# Substitutions in a minibinder for bacterial glutamyl-tRNA amidotransferase

The binder, a miniprotein of 83 residues, covered a largely helical surface of bacterial glutamyl-tRNA amidotransferase, where nonpolar side chains lay among many charged ones. All structures and changes in binding described here were computed rather than measured.

Target sequence: MLVSDKLVQDMQNALRAGDKLRLGVIRLLRAQLKNATIQRGRELTEDEVLSVLSSAVKMRKEAIEKYRDGHRQDLVEKEQAELDIIRDYLPEPLSGEEVAHIIDKAVLELGATGLGDLGIVMKQIMPQVRGRVEGGVVNKLVREKLQDL

Starting binder: SLSPLEKLMIEVYKVKGKGGNMSKSEAKMLAMVARKALSEEEFKKLEELGREGLKSPEKAMAFMDALRKAEEKFAEQEAAAEQ

Predicted structure:
């Protein structure tokens, strides 16, 4: 089942159950996907859908960190609840060890030798990691790997 | 190129010593959401909050809260349009 189809089904279920928090989150996600579709001028690929959802998770993680530092536990709890709902639509996260293995394999296969190869390494591994680890984290780890060669 | 608001978003969302900075594409999406959801007056206030958001953690949180509210408005507008 496509994520977009699951969102529609879950929206109807949340409406029938009176689950206002879940309904609000799903409506936001559907609106963001619709907007991305309009910008693309065509249907989104599943990878593009996962990218939109991954960004929604990332933004809530950043907000949680800021609210926690500001001692606003009430806002932390609200953002966490929304994050948990969104995360259920993403594939299972990769461990740090799994990410490192993917990076090591790509570096070896491409014959990468330094930071000048960052772009080509990122391009090769992103389909494998999208939705399973944050892209900024992946970029940092790839940079570290290439600097250590 | 990035608009002034998009640049403010990227700067306010930076977290020292942590990964996961806002990307240019994420800033563009959020800025477009805000432009579609907010009146001209509300958008100008959002821009002012963004500039203030560089000055203190409390003001950064106010800017972030305003952006979250703009997202909520956008979602409600889009849901109504589906009727």
């Amino acid at each position: 089942m496509l994520v977009s189809d699951k969102l529609v089904q879950d929206m109807q279920n949340a409406l029938r159950a009176g689950d206002k928090l879940r309904l609000g989150v799903i409506r936001l996600l559907r609106a963001q996907l619709k907007n991305a579709t309009i910008q693309r001028g065509r249907e989104l690929t599943e990878d593009e859908v996962l990218s939109v959802l991954s960004s929604a998770v990332k933004m809530r993680k950043e907000a949680i960190e800021k609210y926690r530092d500001g001692h606003r536990q009430d806002l932390v709890e609200k953002e966490q609840a929304e994050l948990d709902i969104i995360r259920d639509y993403l594939p299972e996260p990769l461990s740090g060890e799994e990410v490192a293995h993917i990076i090591d394999k790509a570096v070896l296969e491409l014959g990468a030798t330094g930071l000048g190869d960052l772009g080509i390494v990122m391009k090769q591994i992103m389909p494998q990691v999208r939705g399973r680890v944050e892209g900024g984290v992946v970029n940092k780890l790839v940079r570290e790997k290439l600097q250590d060669l | 190129s990035l608009s002034p608001l998009e640049k403010l978003m990227i700067e306010v969302y930076k977290v020292k010593g942590k990964g996961g900075n806002m990307s240019k594409s994420e800033a563009k999406m959020l800025a477009m959401v805000a432009r579609k959801a907010l009146s001209e007056e509300e958008f100008k206030k959002l821009e002012e909050l963004g500039r203030e958001g560089l000055k203190s953690p409390e003001k950064a949180m106010a800017f972030m809260d305003a952006l979250r509210k703009a997202e909520e408005k956008f979602a409600e507008q889009e849901a109504a349009a589906e009727q």

Helix 4 of the binder reached from target R27 and L28 to A63 and Y67, while helices 1 and 2 and the intervening loop met the surface around target K58 and M59. Each variant was made from and compared with the reference, the best design up to that point. All substitutions were in the binder.

1. With Y13S and G20L, the binder was predicted to bind more strongly. Serine gave up the tyrosine's packing against target M59, whereas leucine rested on target K58 and K61, where glycine had offered little contact. Covering the nonpolar stems of those lysines may have helped, although the substitutions were not tested separately. Both were carried forward.

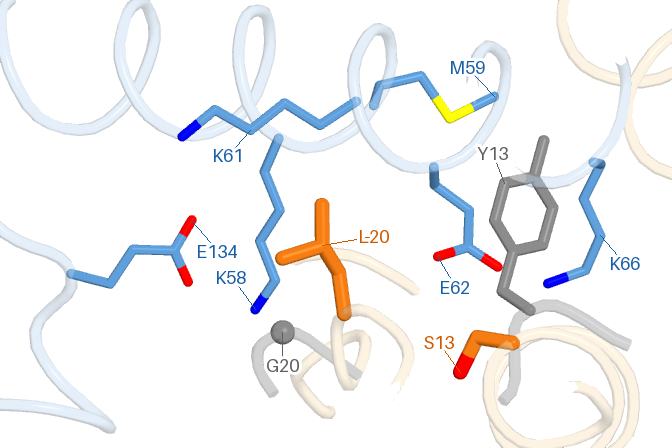
G20L and Y13S are shown near target K58, M59 and K61, with old side chains gray, new ones orange and target residues blue. Here and below, any dashes link polar atoms that lie close in one sampled model; the text goes by what most predictions agree on, which may be fewer bonds.

2. Following S13M, L20F and M64L, predicted binding was greatly reduced. M13 found no stable partner, and F20 kept target K58 but exchanged K61 for E62. Binder M64 had lain against target M59, E62, A63 and K66, whereas leucine only grazed A63, perhaps for lack of reach. The reference was kept.

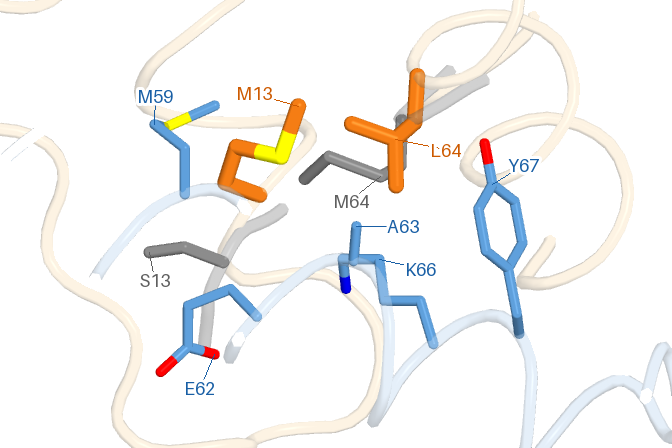
M64L and S13M are shown with target M59, E62, A63, K66 and Y67.

3. K36E and R68K were predicted to lower affinity sharply relative to the reference. K36 had hydrogen-bonded to target N35, and R68 had formed salt bridges with target E79 and E82. The variant could not be placed reliably on the target, so its contacts offered no explanation, and it was set aside.

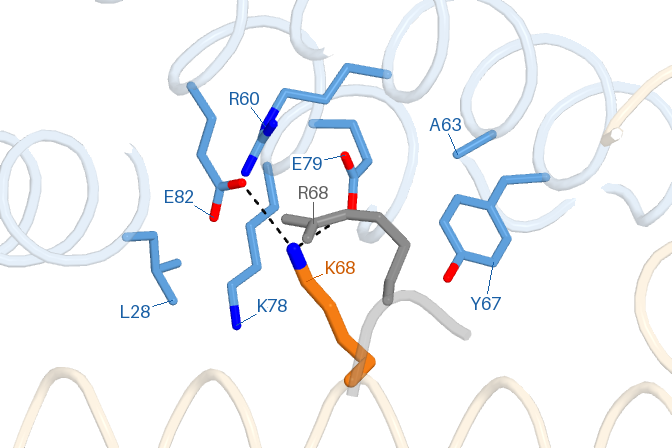
R68K is shown with target R60, A63, E79 and E82.

4. Given K16T and R68P, the binder was expected to bind far less strongly. The substitutions removed the positive charges paired with target D69 and with target E79 and E82, respectively. Proline, which lacks a backbone amide hydrogen, may also have disrupted helix 4. No dependable binding arrangement emerged, and neither change was kept.

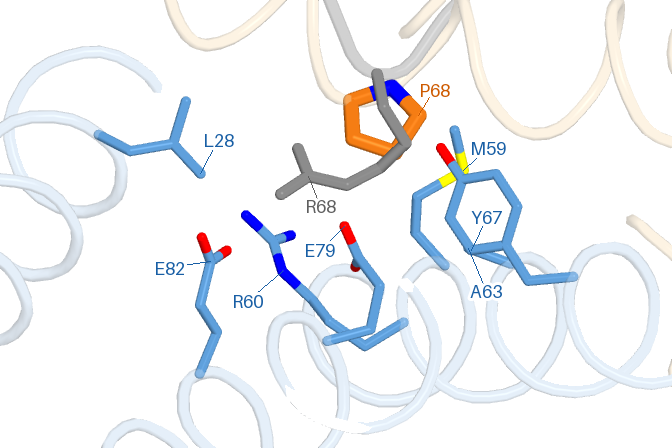
R68P is overlaid on the reference pose near target R60, E79 and E82.

5. After L30F and R68H, modelled binding fell steeply. F30 added target S55 to the leucine's contact with M59. H68 still lay against target M59 and A63 but lost the arginine's salt bridges, plausibly because histidine is shorter and mostly uncharged. The binder shifted, losing contacts with target D69 and K61, and the reference stood.

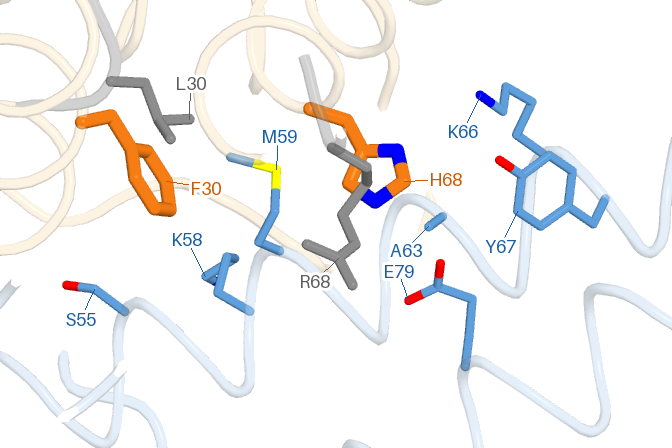
R68H and L30F are shown with target S55, M59, A63, Y67 and E79.

6. L20M, E26F and E82D were predicted to reduce affinity greatly. Phenylalanine could replace neither the hydrogen bond from E26 to target S55 nor its salt bridge with target K58. L20 had covered target K58 and K61, and binder E82 had paired with target R30. The new contacts were uncertain, and the variant was dropped.

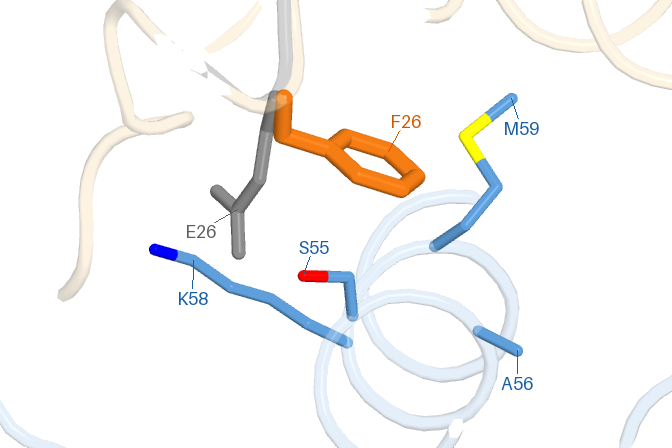
E26F is overlaid on the reference pose beside target S55, A56, K58 and M59.

7. With S23N and R68K, the binder was predicted to bind about as strongly as before. Residue 23 still only brushed target K58, and K68 kept the salt bridges to target E79 and E82. Lysine thus seemed an adequate replacement, suggesting that K36E had been the main liability in variant 3. The reference was unchanged.

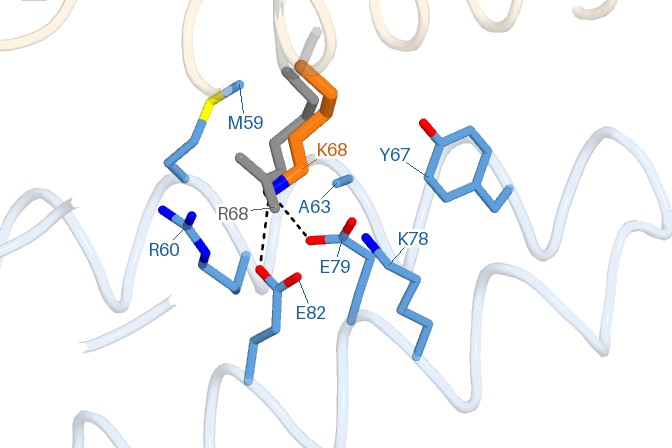
R68K is shown among target M59, R60, A63, E79 and E82.

8. Following M22D and A75F, computed binding was much weaker. M22 had lightly touched target K58 and M59, and A75 had sat against target L28. A new charge in the loop or a bulky ring at a close contact could have been responsible, but no reliable pose was available to distinguish them. Neither was retained.

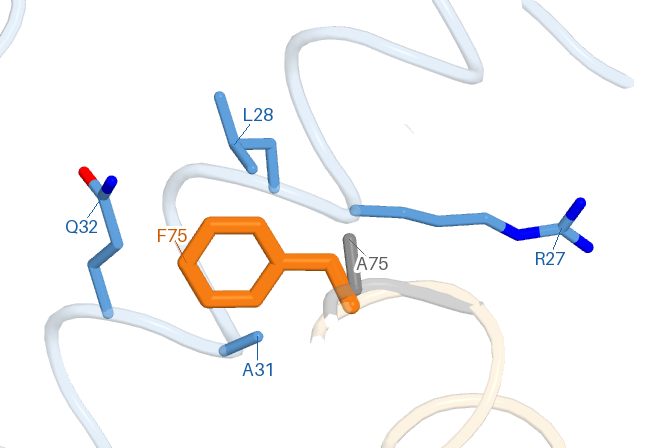
A75F is overlaid on the reference pose near target R27, L28, A31 and Q32.

9. E72P and E82Q were predicted to weaken affinity severely. Binder E72 had paired with target K78, and binder E82 with target R30. Both charges were removed, and proline may also have distorted helix 4. The variant had no well-defined placement and was discarded.

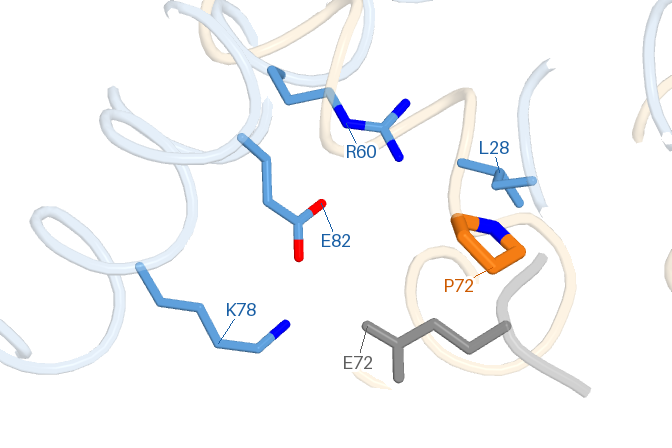
E72P is overlaid on the reference pose beside target L28, R60, K78 and E82.

10. Carrying R68S and E78F, the binder was expected to bind much less tightly. Serine lacked the charge that had engaged target E79 and E82, and phenylalanine lacked the one that had engaged target K34. These losses probably mattered, although the complex could not be modelled with confidence. The reference remained.

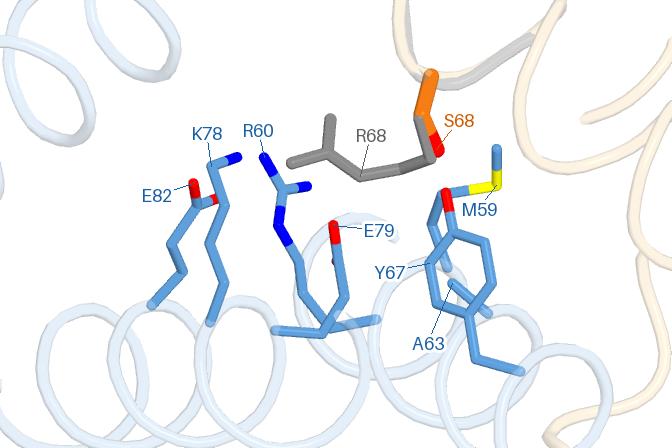
R68S is overlaid on the reference pose near target M59, A63, E79 and E82.

11. After M61A and R68K, predicted binding was enhanced. M61 had spread across target K66, Y67, G70 and R72, while alanine met only Y67. K68 preserved the salt bridges, and binder V12 regained a backbone hydrogen bond to target K66. Since R68K had brought no gain in variant 7, the smaller residue at 61 may have let the binder settle better. This variant became the reference.

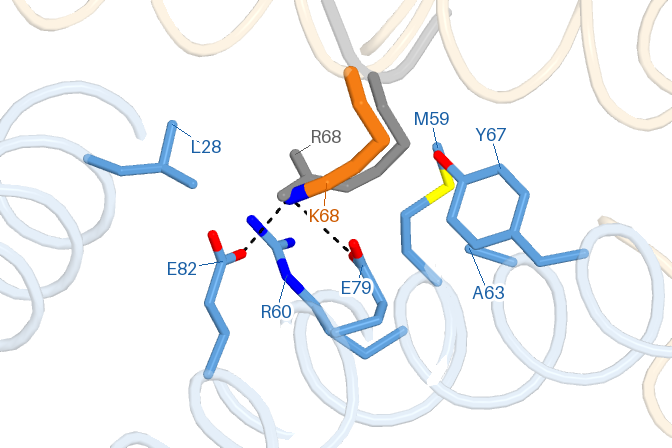
R68K is shown with target R60, Y67, E79 and E82.

12. S13Y, K68R and F74Y were predicted to raise affinity over that reference. Y13 traded the serine's backbone hydrogen bond to target K66 for packing against target M59. R68 kept the salt bridges and lay against target R60 despite their like charges. Y74 retained the ring's contacts with target A31 and N35 and added a hydrogen bond to N35, presumably through its hydroxyl. No single substitution could be credited, and all three were carried forward.

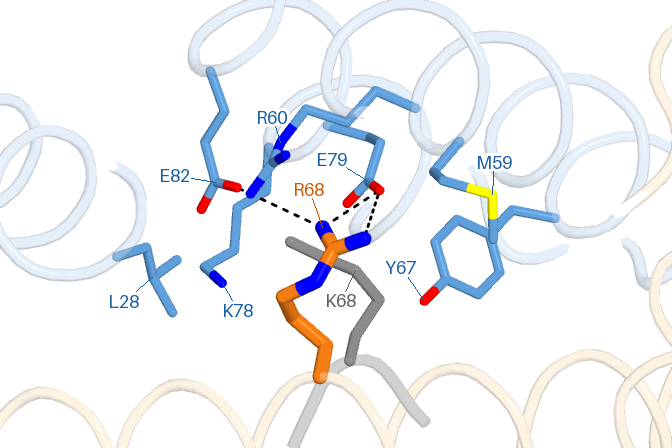
K68R is shown with target M59, R60, E79 and E82.

13. With V12R and M22L, the binder was expected to bind roughly as well as the reference. R12 lost the valine's backbone hydrogen bond to target K66, and residue 22 moved from target M59 to E62. Binder G19 gained a backbone hydrogen bond to K66, so rearranged loop contacts may have offset the losses. Neither substitution was adopted.

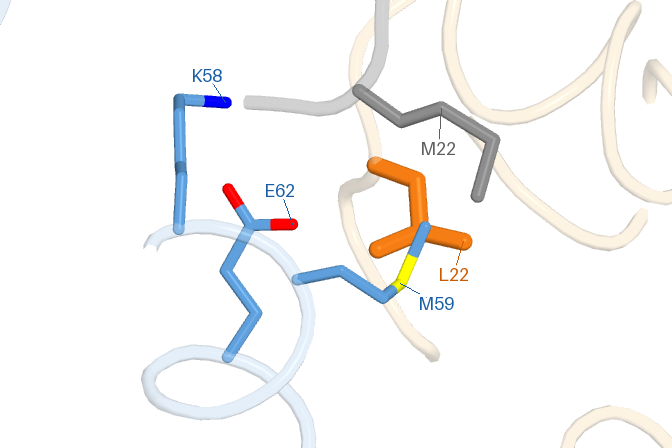
M22L is shown beside target K58, M59 and E62.

14. Following M32Q, E58S and A75F, modelled binding dropped sharply. The original side chains had rested on target N35, on G70, and on R27 and L28, respectively, and no trustworthy pose was found for their replacements. As in variant 8, crowding at position 75 was a plausible but unisolated cause. The reference was kept.

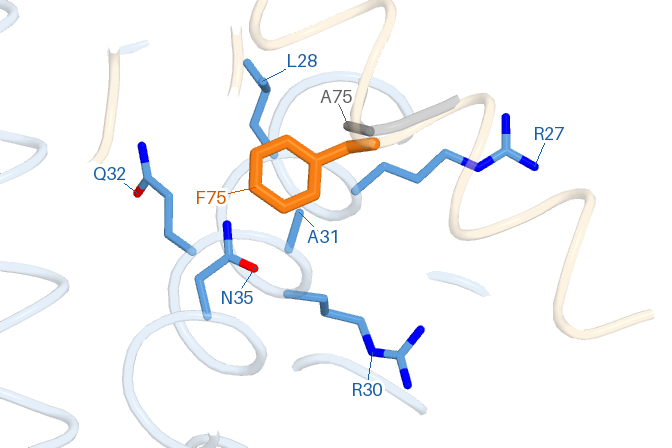
A75F is overlaid on the reference pose among target R27, L28, A31 and N35.

15. Y13F and E58I were predicted to reduce affinity greatly. F13 still met target M59 and added E62, while I58 barely reached target G70, against which glutamate had packed. Other contacts were both gained and lost, and they did not readily explain so large a decline. The variant was set aside.

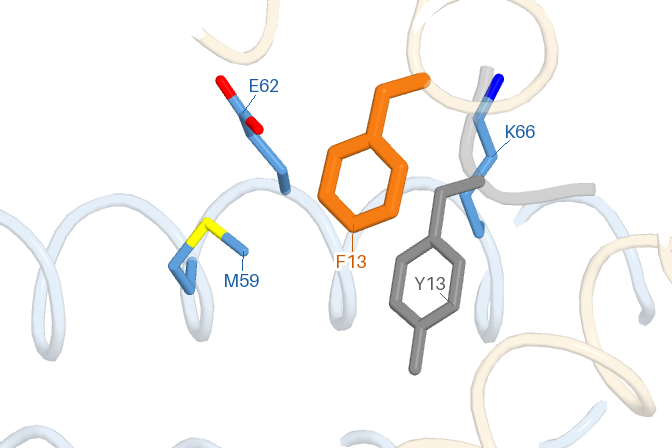
Y13F is shown with target M59, E62 and K66.

16. Given N21W and R68T, the binder was predicted to bind far more weakly. N21 had made backbone hydrogen bonds with target K58 and E62, which a bulky tryptophan might have disturbed, and threonine could not form salt bridges with target E79 and E82. The new pose was unresolved, and the reference stood.

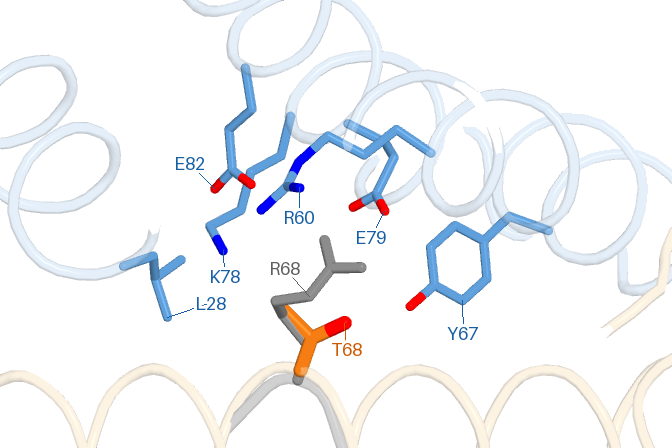
R68T is overlaid on the reference pose near target R60, E79 and E82.

The best design overall was variant 12, which had a confidently modelled interface and was predicted to bind far more strongly than the starting binder. Positions 13 and 68 had returned to their original residues, leaving G20L, M61A and F74Y as the net substitutions.

Final binder: SLSPLEKLMIEVYKVKGKGLNMSKSEAKMLAMVARKALSEEEFKKLEELGREGLKSPEKAAAFMDALRKAEEKYAEQEAAAEQ

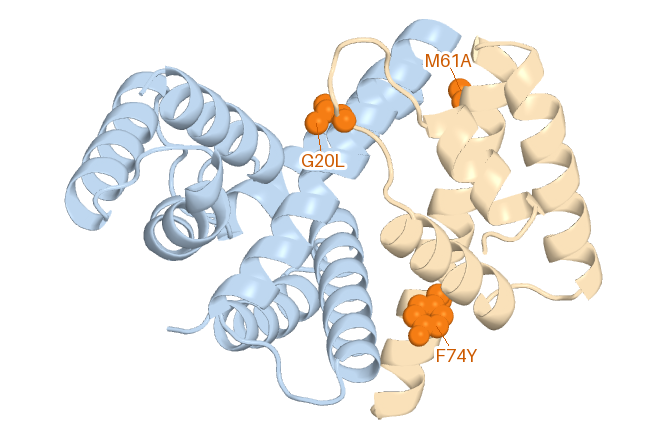
The final complex is shown with the target pale blue, the binder pale orange and side chains that differ from the start as orange spheres.

Against this target, the predictions favored a binder whose helix 4 matched the surface charges. Binder position 68 called for a long, positive side chain, arginine or lysine, to reach target E79 and E82, while glutamates at binder positions 72, 78 and 82 paired with target K78, K34 and R30. The favored packing combined alanines at 61 and 75, methionine at 64 against target A63 and K66, and tyrosine at 74 beside target N35. Elsewhere, the best design placed Y13 on target M59, and L20, N21 and E26 around target K58.

Because substitutions came in groups, these individual preferences remained inferences. The predictions disfavored designs with a short or uncharged residue at 68, proline in helix 4, a bulky ring at 75, a reversed charge at 36, or phenylalanine in place of a salt-bridging glutamate.